# Antibody Fv design against an Atopobiaceae PLP-dependent transferase

The target was a PLP-dependent transferase from Atopobiaceae.

Target sequence: MADARYGSGLVPGGAGAGPLPSLEALGALSREMGSERWRLCSDVAQVVASYLACHPRVARVRYPGLREDALYGRASCELVGGFGPIVCYEDAATGEWHTLDLTDETDARAVIARLG

Starting Fv, numbered sequentially along each chain: VH: EVQLVESGPALVKPTQTLTLTCSFSGFSLSDSPGAISWIRQPPGKALEWLALIQTNLDIGYITYSSSLKTRLTISKDTSKSQVVLTMTNMDPVDTATYYCARSLAYQGNDDKAFNLWGRGTLVTVSS VL: QPVLTQPPSASGTPGQRVTISCSGSSSNIGRRAVSWYQQVPGTAPKLLIYGNSNRPSGVPDRFSGSKSATSASLAISGLQSEDEADYYCAAWDVSPDPSSVFGGGTKLTVL

Here is the predicted structure of the unmutated complex.
């Protein structure tokens, strides 16, 4: 897939997409983590997702905090204090999906430097 | 309204360095992630992509055309809303209209298409 | 030497349907979405199609795009005299350093 391949500007179905947690799982993680840690890792993840979204080596990015993601509308209503630490992206050359768990990351610059 | 305007010299002598500026204007309250590319077109010929810089983050990804990368430098000054391209050792074959163009990422497609173009600036390289 | 191959010219009469092909490879059109640009002589290119088949706001629905394997096609139905222009396909290439690649362009003449 790729989608029923692509609806007009909507995220195509999730086949081939990386494994974002459900909003229910993200909500549970937020409650477990507490509001301060959740906000910090969410801020890092937001920057990292935005970096990957424009990267020519990256075909697609999944993160609920990107306005273009199919989950954005629901996530904006259902999550509090941020969109969480999980970012998924597809390598354009190989088609492989990667999952970044940024739970313990406090410095988006360091993460971006490792990603290249 | 969002607008891109190229500026730079109309005439450059061979071996000189070309510096082009792309000025971004307009108020954006909700931009998606974006990048600026430089693309050139010799008179009567096809478009050729030169370089890209991501503009929505301070630490922006940069990439260059592989055949020209030793001659190109792209940079940005976000406080001035400008992107700058420098191309060294100009030659008459580099005569072209130079465009800056913006791309935005869209979910669900690799949609780094160039959705906004400047009007272009003609650079002539002549002895 | 453009990386993507287009016919250098195409023609049609008003009201007809014209298609313009774009041939690439597994490293560009085979992996990445195709965009199309219209360039009226003396002006900057304008985005006509993105994501293989999507039209930006303001582009008439008589323009359509499609992709199969490593090739893409732009179709213009109900051809009008103002469609006389150059048309370029483009895609990103996934080579070791990514680059955007264009076709050589197709000059469309409306007879």
């Amino acid at each position: 897939m790729a989608d029923a391949r692509y609806g007009s500007g909507l995220v195509p179905g999730g086949a081939g997409a990386g494994p974002l947690p459900s909003l229910e799982a993200l909500g549970a993680l937020s409650r477990e983590m507490g509001s301060e840690r959740w906000r910090l890792c969410s801020d890092v993840a937001q920057v990292v997702a935005s970096y990957l979204a424009c990267h020519p080596r990256v075909a697609r990015v999944r993160y609920p905090g990107l306005r273009e993601d199919a989950l954005y509308g629901r996530a904006s209503c259902e999550l509090v204090g941020g969109f969480g630490p999980i970012v998924c992206y597809e390598d354009a050359a190989t088609g492989e999906w990667h999952t970044l768990d940024l739970t313990d990351e406090t410095d988006a610059r360091a993460v971006i430097a490792r990603l290249g | 309204e969002v607008q891109l305007v190229e500026s730079g010299p109309a005439l450059v002598k061979p071996t000189q360095t070309l510096t082009l500026t792309c000025s971004f204007s307009g108020f954006s309250l909700s931009d998606s992630p974006g990048a600026i590319s430089w693309i050139r077109q010799p008179p009567g010929k096809a478009l050729e992509w030169l370089a890209l810089i991501q503009t929505n983050l301070d630490i922006g990804y940069i990439t260059y055309s592989s055949s020209l990368k030793t001659r190109l430098t792209i940079s940005k000054d976000t406080s001035k809303s400008q992107v700058v391209l420098t191309m060294t050792n100009m030659d008459p074959v580099d005569t072209a209209t130079y465009y800056c163009a913006r791309s935005l990422a869209y979910q669900g497609n690799d949609d780094k298409a160039f959705n906004l173009w400047g009007r272009g600036t003609l650079v002539t390289v002549s002895s | 030497q453009p990386v993507l191959t287009q016919p250098p010219s195409a023609s049609g009469t008003p009201g007809q349907r014209v298609t313009i092909s774009c041939s690439g490879s597994s490293s560009n059109i085979g992996r990445r979405a195709v965009s199309w640009y219209q360039q009226v002589p003396g002006t900057a290119p304008k985005l006509l199609i993105y994501g293989n088949s999507n039209r930006p706001s303001g582009v008439p629905d008589r323009f359509s795009g499609s992709k199969s394997a490593t090739s893409a096609s732009l179709a213009i139905s109900g051809l009008q005299s103002e469609d006389e222009a150059d048309y370029y396909c483009a895609a990103w290439d996934v080579s070791p350093d990514p680059s955007s690649v264009f076709g050589g362009g197709t000059k469309l003449t409306v007879l």

All structures and outcomes here were computed, and none was measured.

## The face around target Ser50 and Cys54

The first variant changed heavy asparagine 56 to glutamine, leucine 57 to isoleucine and aspartate 58 to glutamate. The leucine had rested on target Ser50 and Tyr51, while its neighbours made only marginal contact. Predicted binding was essentially unchanged. Heavy Glu58 formed a salt bridge with target Arg109, but heavy Ile57 kept only target Tyr51, so gain and loss may have cancelled.

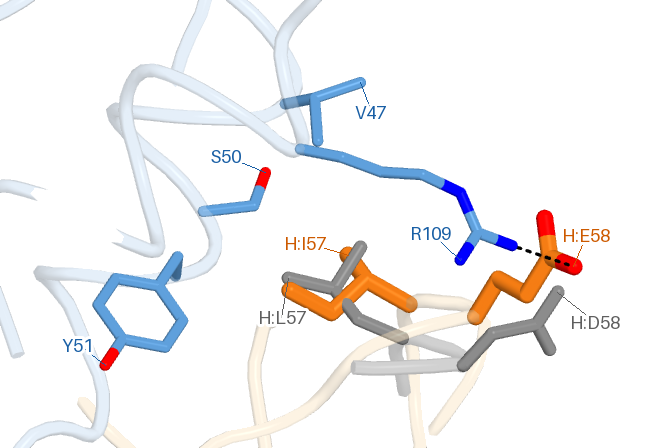
Heavy leucine 57 to isoleucine and aspartate 58 to glutamate near target Ser50, Tyr51 and Arg109, with old side chains gray, new ones orange and the target blue. Each close-up shows one of several predicted models, with close polar atoms joined by dashes; the text counts only contacts that most of the models share.

Heavy proline 33 to alanine came with heavy asparagine 109 to methionine. The proline had lain against target Ser50 and Ala53, and the asparagine had grazed target Ala59. The variant was predicted to bind about as well as the start. Neither replacement held a contact, though heavy Leu57 reached target Val47, perhaps compensating.

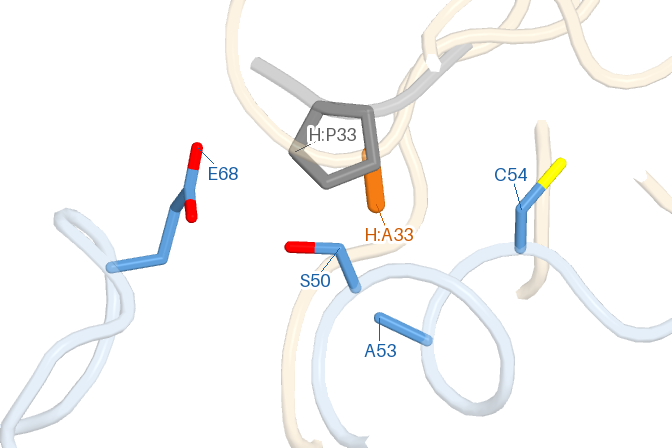
Heavy proline 33 to alanine beside target Ser50 and Ala53.

Heavy glutamine 54 to phenylalanine, asparagine 109 to tryptophan and lysine 112 to glycine were tried together. The glutamine and lysine had flanked target Cys54, hydrogen-bonding to the backbone of target Ser50 and Val58 respectively. The substitutions were predicted to impair binding severely. No reliable pose emerged, plausibly because two polar anchors disappeared as bulky rings arrived.

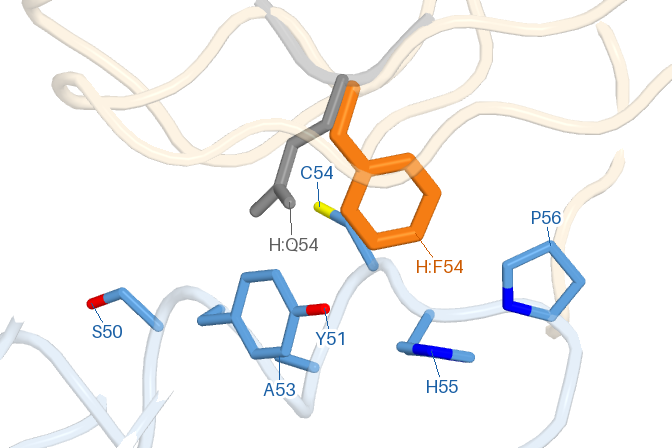
Heavy glutamine 54 to phenylalanine, overlaid on the earlier pose near target Ser50, Tyr51 and Cys54.

Heavy glycine 34 to serine, tyrosine 106 to glycine and asparagine 109 to glutamine altered residues that had brushed target Cys54, Glu68 and Ala59 respectively. This variant was predicted to bind better and became the current lead. The new residues also touched only lightly, leaving the gain unexplained, although removing the ring may have let the loop settle.

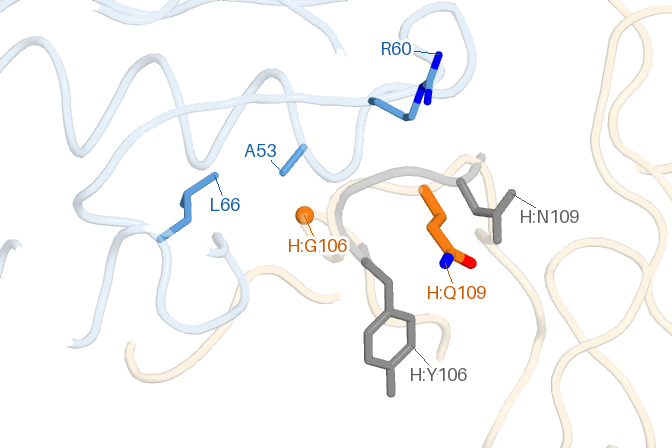
Heavy tyrosine 106 to glycine and asparagine 109 to glutamine near target Ala53, Arg60 and Leu66, with the old binder overlaid on the new pose.

## The region around target Pro56 and Arg109

Heavy aspartate 58 to alanine accompanied heavy tyrosine 61 to phenylalanine. The aspartate had skimmed target Arg109, and the tyrosine had covered target Tyr51, His55 and Pro56. The pair was predicted to bind worse than the current lead. The ring kept its partners, but heavy Ala58 made no stable contact and light Arg31 lost a hydrogen bond to target Ala92. Losing either the charge or the hydroxyl could have mattered.

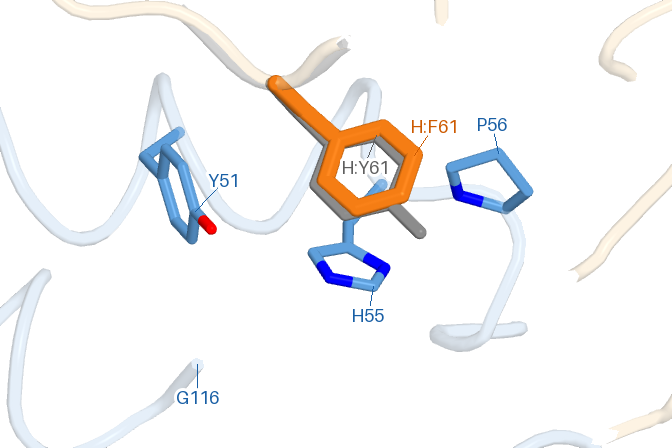
Heavy tyrosine 61 to phenylalanine against target Tyr51, His55 and Pro56.

Heavy lysine 112 to serine was paired with light serine 95 to phenylalanine. The lysine had lain on target Cys54 and bonded to the backbone of target Val58 and Ala59, whereas the serine had no regular partner. The changes were predicted to impair binding. Heavy Ser112 lost all those contacts, probably being too short, and light Phe95 merely grazed target Ala93.

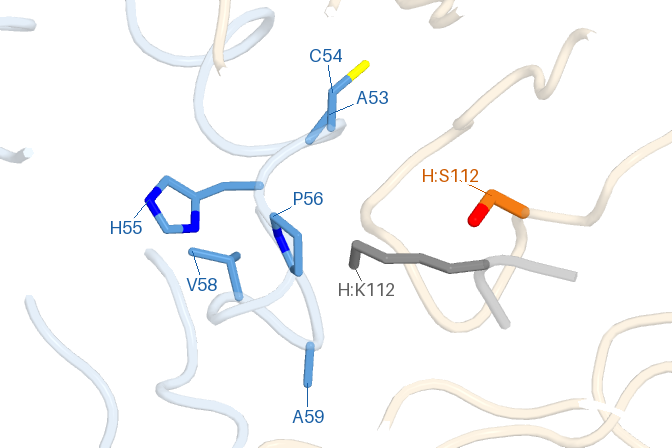
Heavy lysine 112 to serine near target Cys54, Val58 and Ala59.

Another variant combined heavy glutamine 54 to glutamate, aspartate 58 to proline and isoleucine 59 to phenylalanine. The glutamine had bonded to the target's Ser50 backbone, the aspartate had brushed target Arg109, and the isoleucine had met target Arg109 and Ile112. It was predicted to bind far worse. Heavy Phe59 added target Val47, but heavy Glu54 retained only target Cys54. A carboxylate cannot donate a hydrogen bond to a backbone carbonyl, and proline may also have strained the loop.

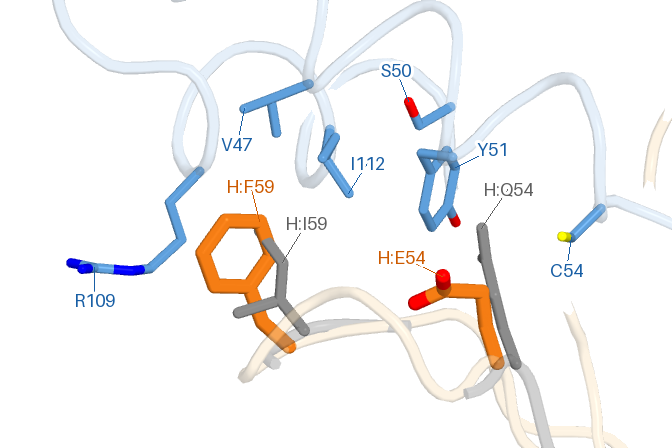
Heavy isoleucine 59 to phenylalanine and glutamine 54 to glutamate among target Val47, Ser50, Cys54 and Arg109.

Heavy proline 33 to serine and isoleucine 59 to valine joined light proline 98 to arginine. The old residues had packed, respectively, against target Ser50 and Ala53, Arg109 and Ile112, and Pro56 and Arg57. Together the substitutions were predicted to impair binding greatly. Both smaller heavy side chains made only glancing contact, and light Arg98 sat close to target Arg57, suggesting charge repulsion on top of lost packing.

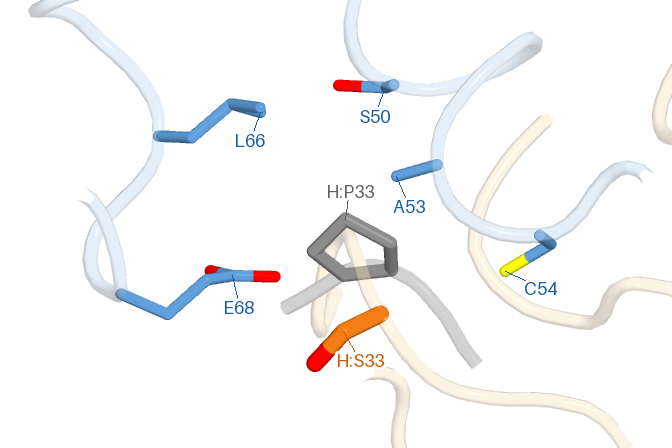
Heavy proline 33 to serine near target Ser50, Ala53 and Cys54.

Heavy alanine 35 to glycine, at a residue just reaching target Cys54, was combined with heavy tyrosine 61 to phenylalanine, over target Tyr51, His55 and Pro56. The variant was predicted to bind worse. Both positions kept their contacts, while heavy Ser32 gained a hydrogen bond to target Glu68 and heavy Gln107 slipped off it. Two setbacks sharing phenylalanine cast suspicion on that substitution without isolating it.

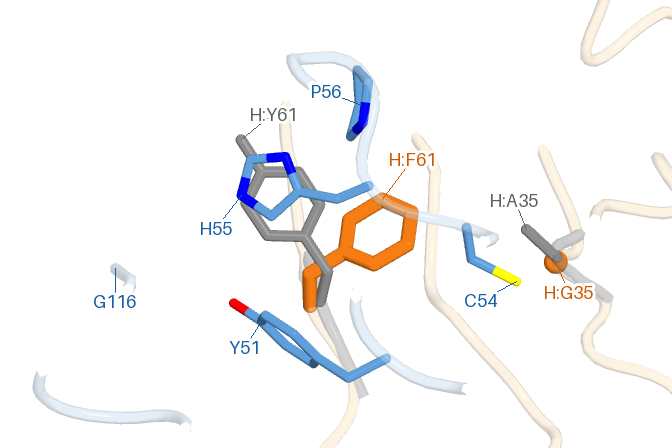
Heavy tyrosine 61 to phenylalanine and alanine 35 to glycine near target Tyr51, Cys54 and Pro56.

## Target Cys54 and the Glu68 loop

Heavy serine 103 to methionine came with heavy glutamine 107 to threonine. The serine had no stable contact, and the glutamine had leaned on target Glu68. The pair was predicted to improve binding and was carried forward. Heavy Met103 reached target Cys54, heavy Asn56 gained a hydrogen bond to target Ser50, and heavy Thr107 only brushed target Glu68. Added nonpolar packing around the cysteine was a plausible contributor.

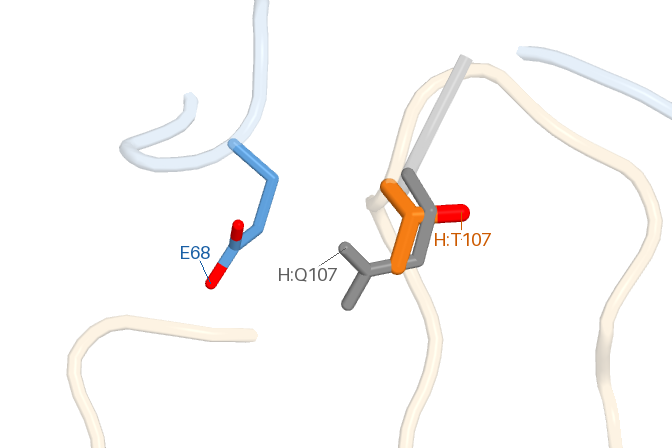
Heavy glutamine 107 to threonine beside target Glu68.

Heavy leucine 57 to histidine and tyrosine 61 to methionine were tried with light valine 94 to tryptophan. The leucine had spanned target Val47, Ser50 and Tyr51, the tyrosine target Tyr51, His55 and Pro56, and the valine target Ala92 and Ala93. The variant was predicted to bind much like the current lead, which stayed. Heavy His57 and light Trp94 lost partners, but heavy Met61 added target Cys54. The tyrosine hydroxyl therefore seemed dispensable in this combination.

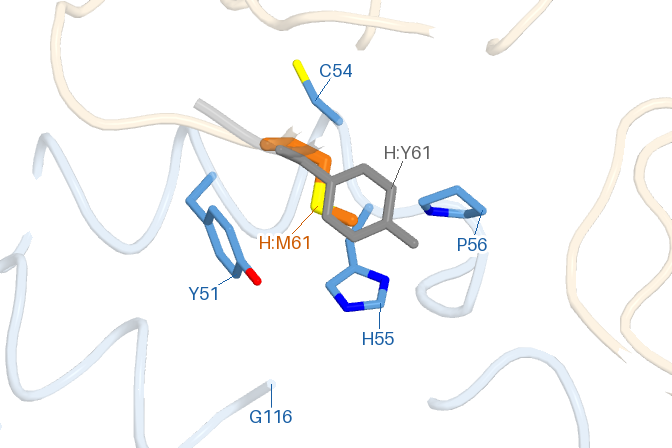
Heavy tyrosine 61 to methionine against target Tyr51, Cys54, His55 and Pro56.

Heavy serine 34 to threonine and threonine 107 to aspartate changed residues in light contact with target Cys54 and Glu68 respectively. This variant was predicted to bind better and took over as the current lead. Heavy Asp107 packed against target Glu68, and heavy Gly106 formed a backbone-to-backbone hydrogen bond with target Asp69. Since neighbouring acids ordinarily repel, a better-seated loop seemed likelier than any benefit from charge.

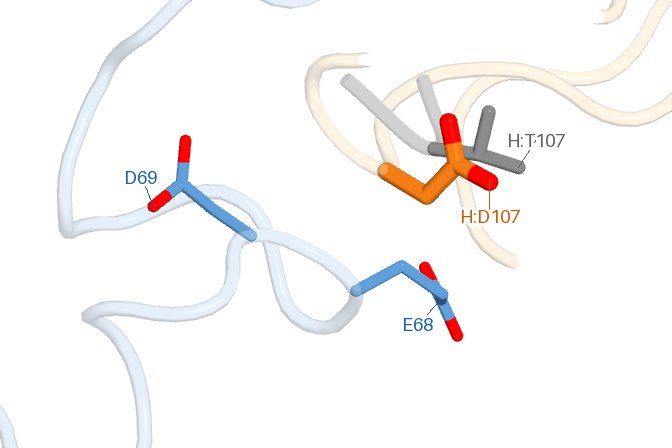
Heavy threonine 107 to aspartate near target Glu68 and Asp69.

## Target Ser50 and the Ala92 loop

Heavy asparagine 56 to leucine accompanied light arginine 32 to lysine. The asparagine had hydrogen-bonded to target Ser50, while the arginine had bonded to the target's Pro56 backbone and rested on its Ala59 and Ala92. The pair was predicted to bind much worse. Light Lys32 kept the bond and added one to target Val58, but left target Ala59. Heavy Leu56 could only pack on target Ser50, and heavy Gln54 and Leu57 lost hold of that serine, suggesting a disturbed local network.

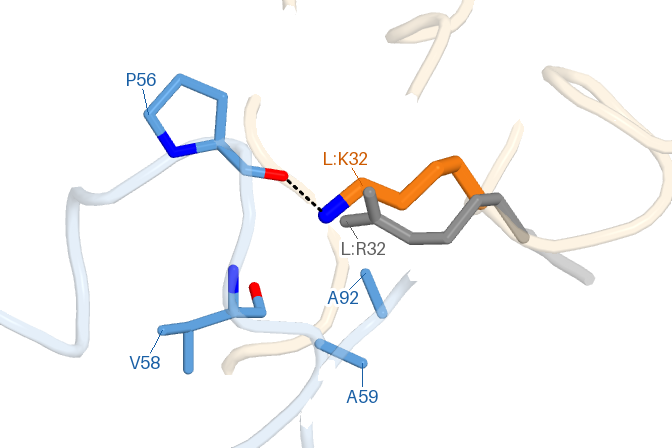
Light arginine 32 to lysine among target Pro56, Val58, Ala59 and Ala92.

Heavy proline 33 to asparagine was paired with heavy aspartate 58 to tyrosine. The proline had nestled against target Ser50, Ala53 and Leu66, and the aspartate had grazed target Arg109. The changes were predicted to impair binding sharply. Heavy Asn33 bonded to target Ser50, but heavy Asn56 no longer did, and the bond to target Asp69 vanished. Heavy Tyr58 found no partner. The new hydrogen bond may simply have displaced an existing one.

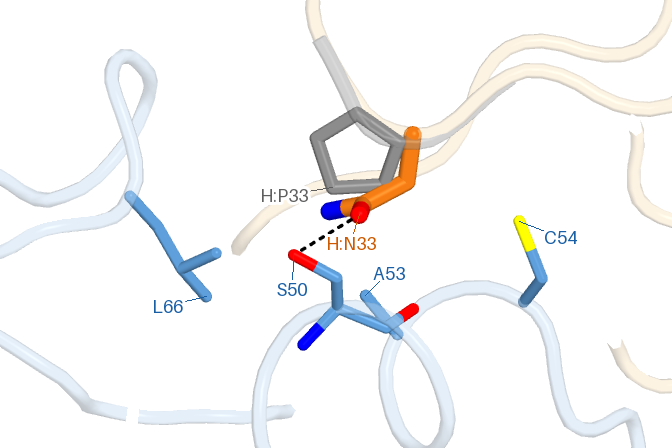
Heavy proline 33 to asparagine near target Ser50, Ala53 and Leu66.

Heavy aspartate 110 to glutamate joined light arginine 31 to tyrosine and valine 94 to threonine. The aspartate had touched target Ala59 and Arg60, the arginine had bonded to the target's Ala93 backbone, and the valine had covered target Ala92 and Ala93. The variant was predicted to bind worse. Heavy Glu110 gained a backbone bond to target Ala59 but approached the like-charged target Glu90. Light Tyr31 only packed, light Thr94 sat loosely, and the bond to target Asp69 disappeared, so several losses probably added up.

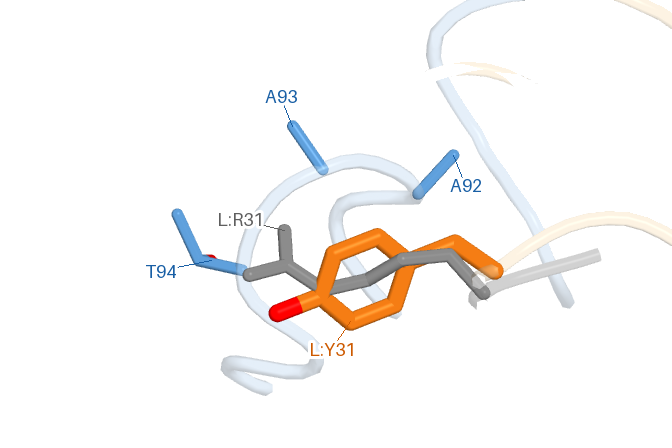
Light arginine 31 to tyrosine beside target Ala92, Ala93 and Thr94.

## What the predictions favored

The best design carried heavy Thr34, Met103, Gly106, Asp107 and Gln109. It was predicted to bind far better than the start, with a confidently modelled interface.

Final sequence: VH: EVQLVESGPALVKPTQTLTLTCSFSGFSLSDSPTAISWIRQPPGKALEWLALIQTNLDIGYITYSSSLKTRLTISKDTSKSQVVLTMTNMDPVDTATYYCARMLAGDGQDDKAFNLWGRGTLVTVSS VL: QPVLTQPPSASGTPGQRVTISCSGSSSNIGRRAVSWYQQVPGTAPKLLIYGNSNRPSGVPDRFSGSKSATSASLAISGLQSEDEADYYCAAWDVSPDPSSVFGGGTKLTVL

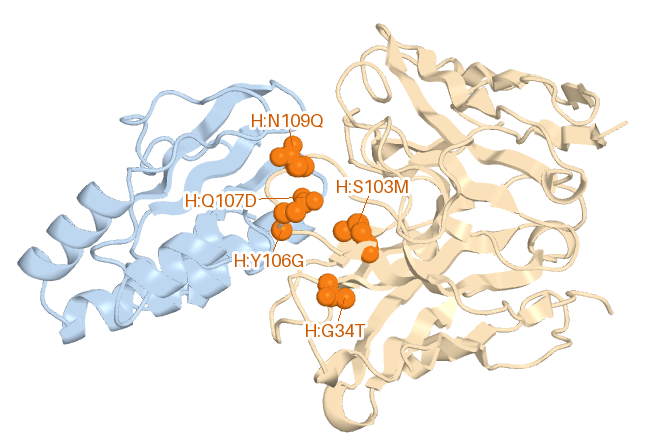
The final complex, with the target pale blue, the binder pale orange and side chains differing from the start as orange spheres.

Because substitutions always came in groups, individual preferences remained inferences. The predictions favored hydrogen-bond donors directed at the target's backbone: heavy Gln54 at Ser50, heavy Lys112 at Ala53, Val58 and Ala59, and light Arg32 and Arg31 at Pro56 and Ala93. Heavy Asn56 supplied another bond to target Ser50.

Around these they favored largely nonpolar packing, with heavy Pro33, Leu57, Ile59, Tyr61 and Met103 along the target's Val47–Pro56 stretch and nearby Ile112, and light Trp92, Val94 and Pro98 over target Pro56 and Ala92. Heavy Gly106 and Asp107 suited the target's Glu68–Asp69 loop.

The predictions argued against shortening heavy Lys112, replacing heavy Gln54, removing the acid at heavy 58, or placing polar residues at heavy 33 or phenylalanine at heavy 61. They also discouraged bringing like charges toward target Arg57 or Glu90.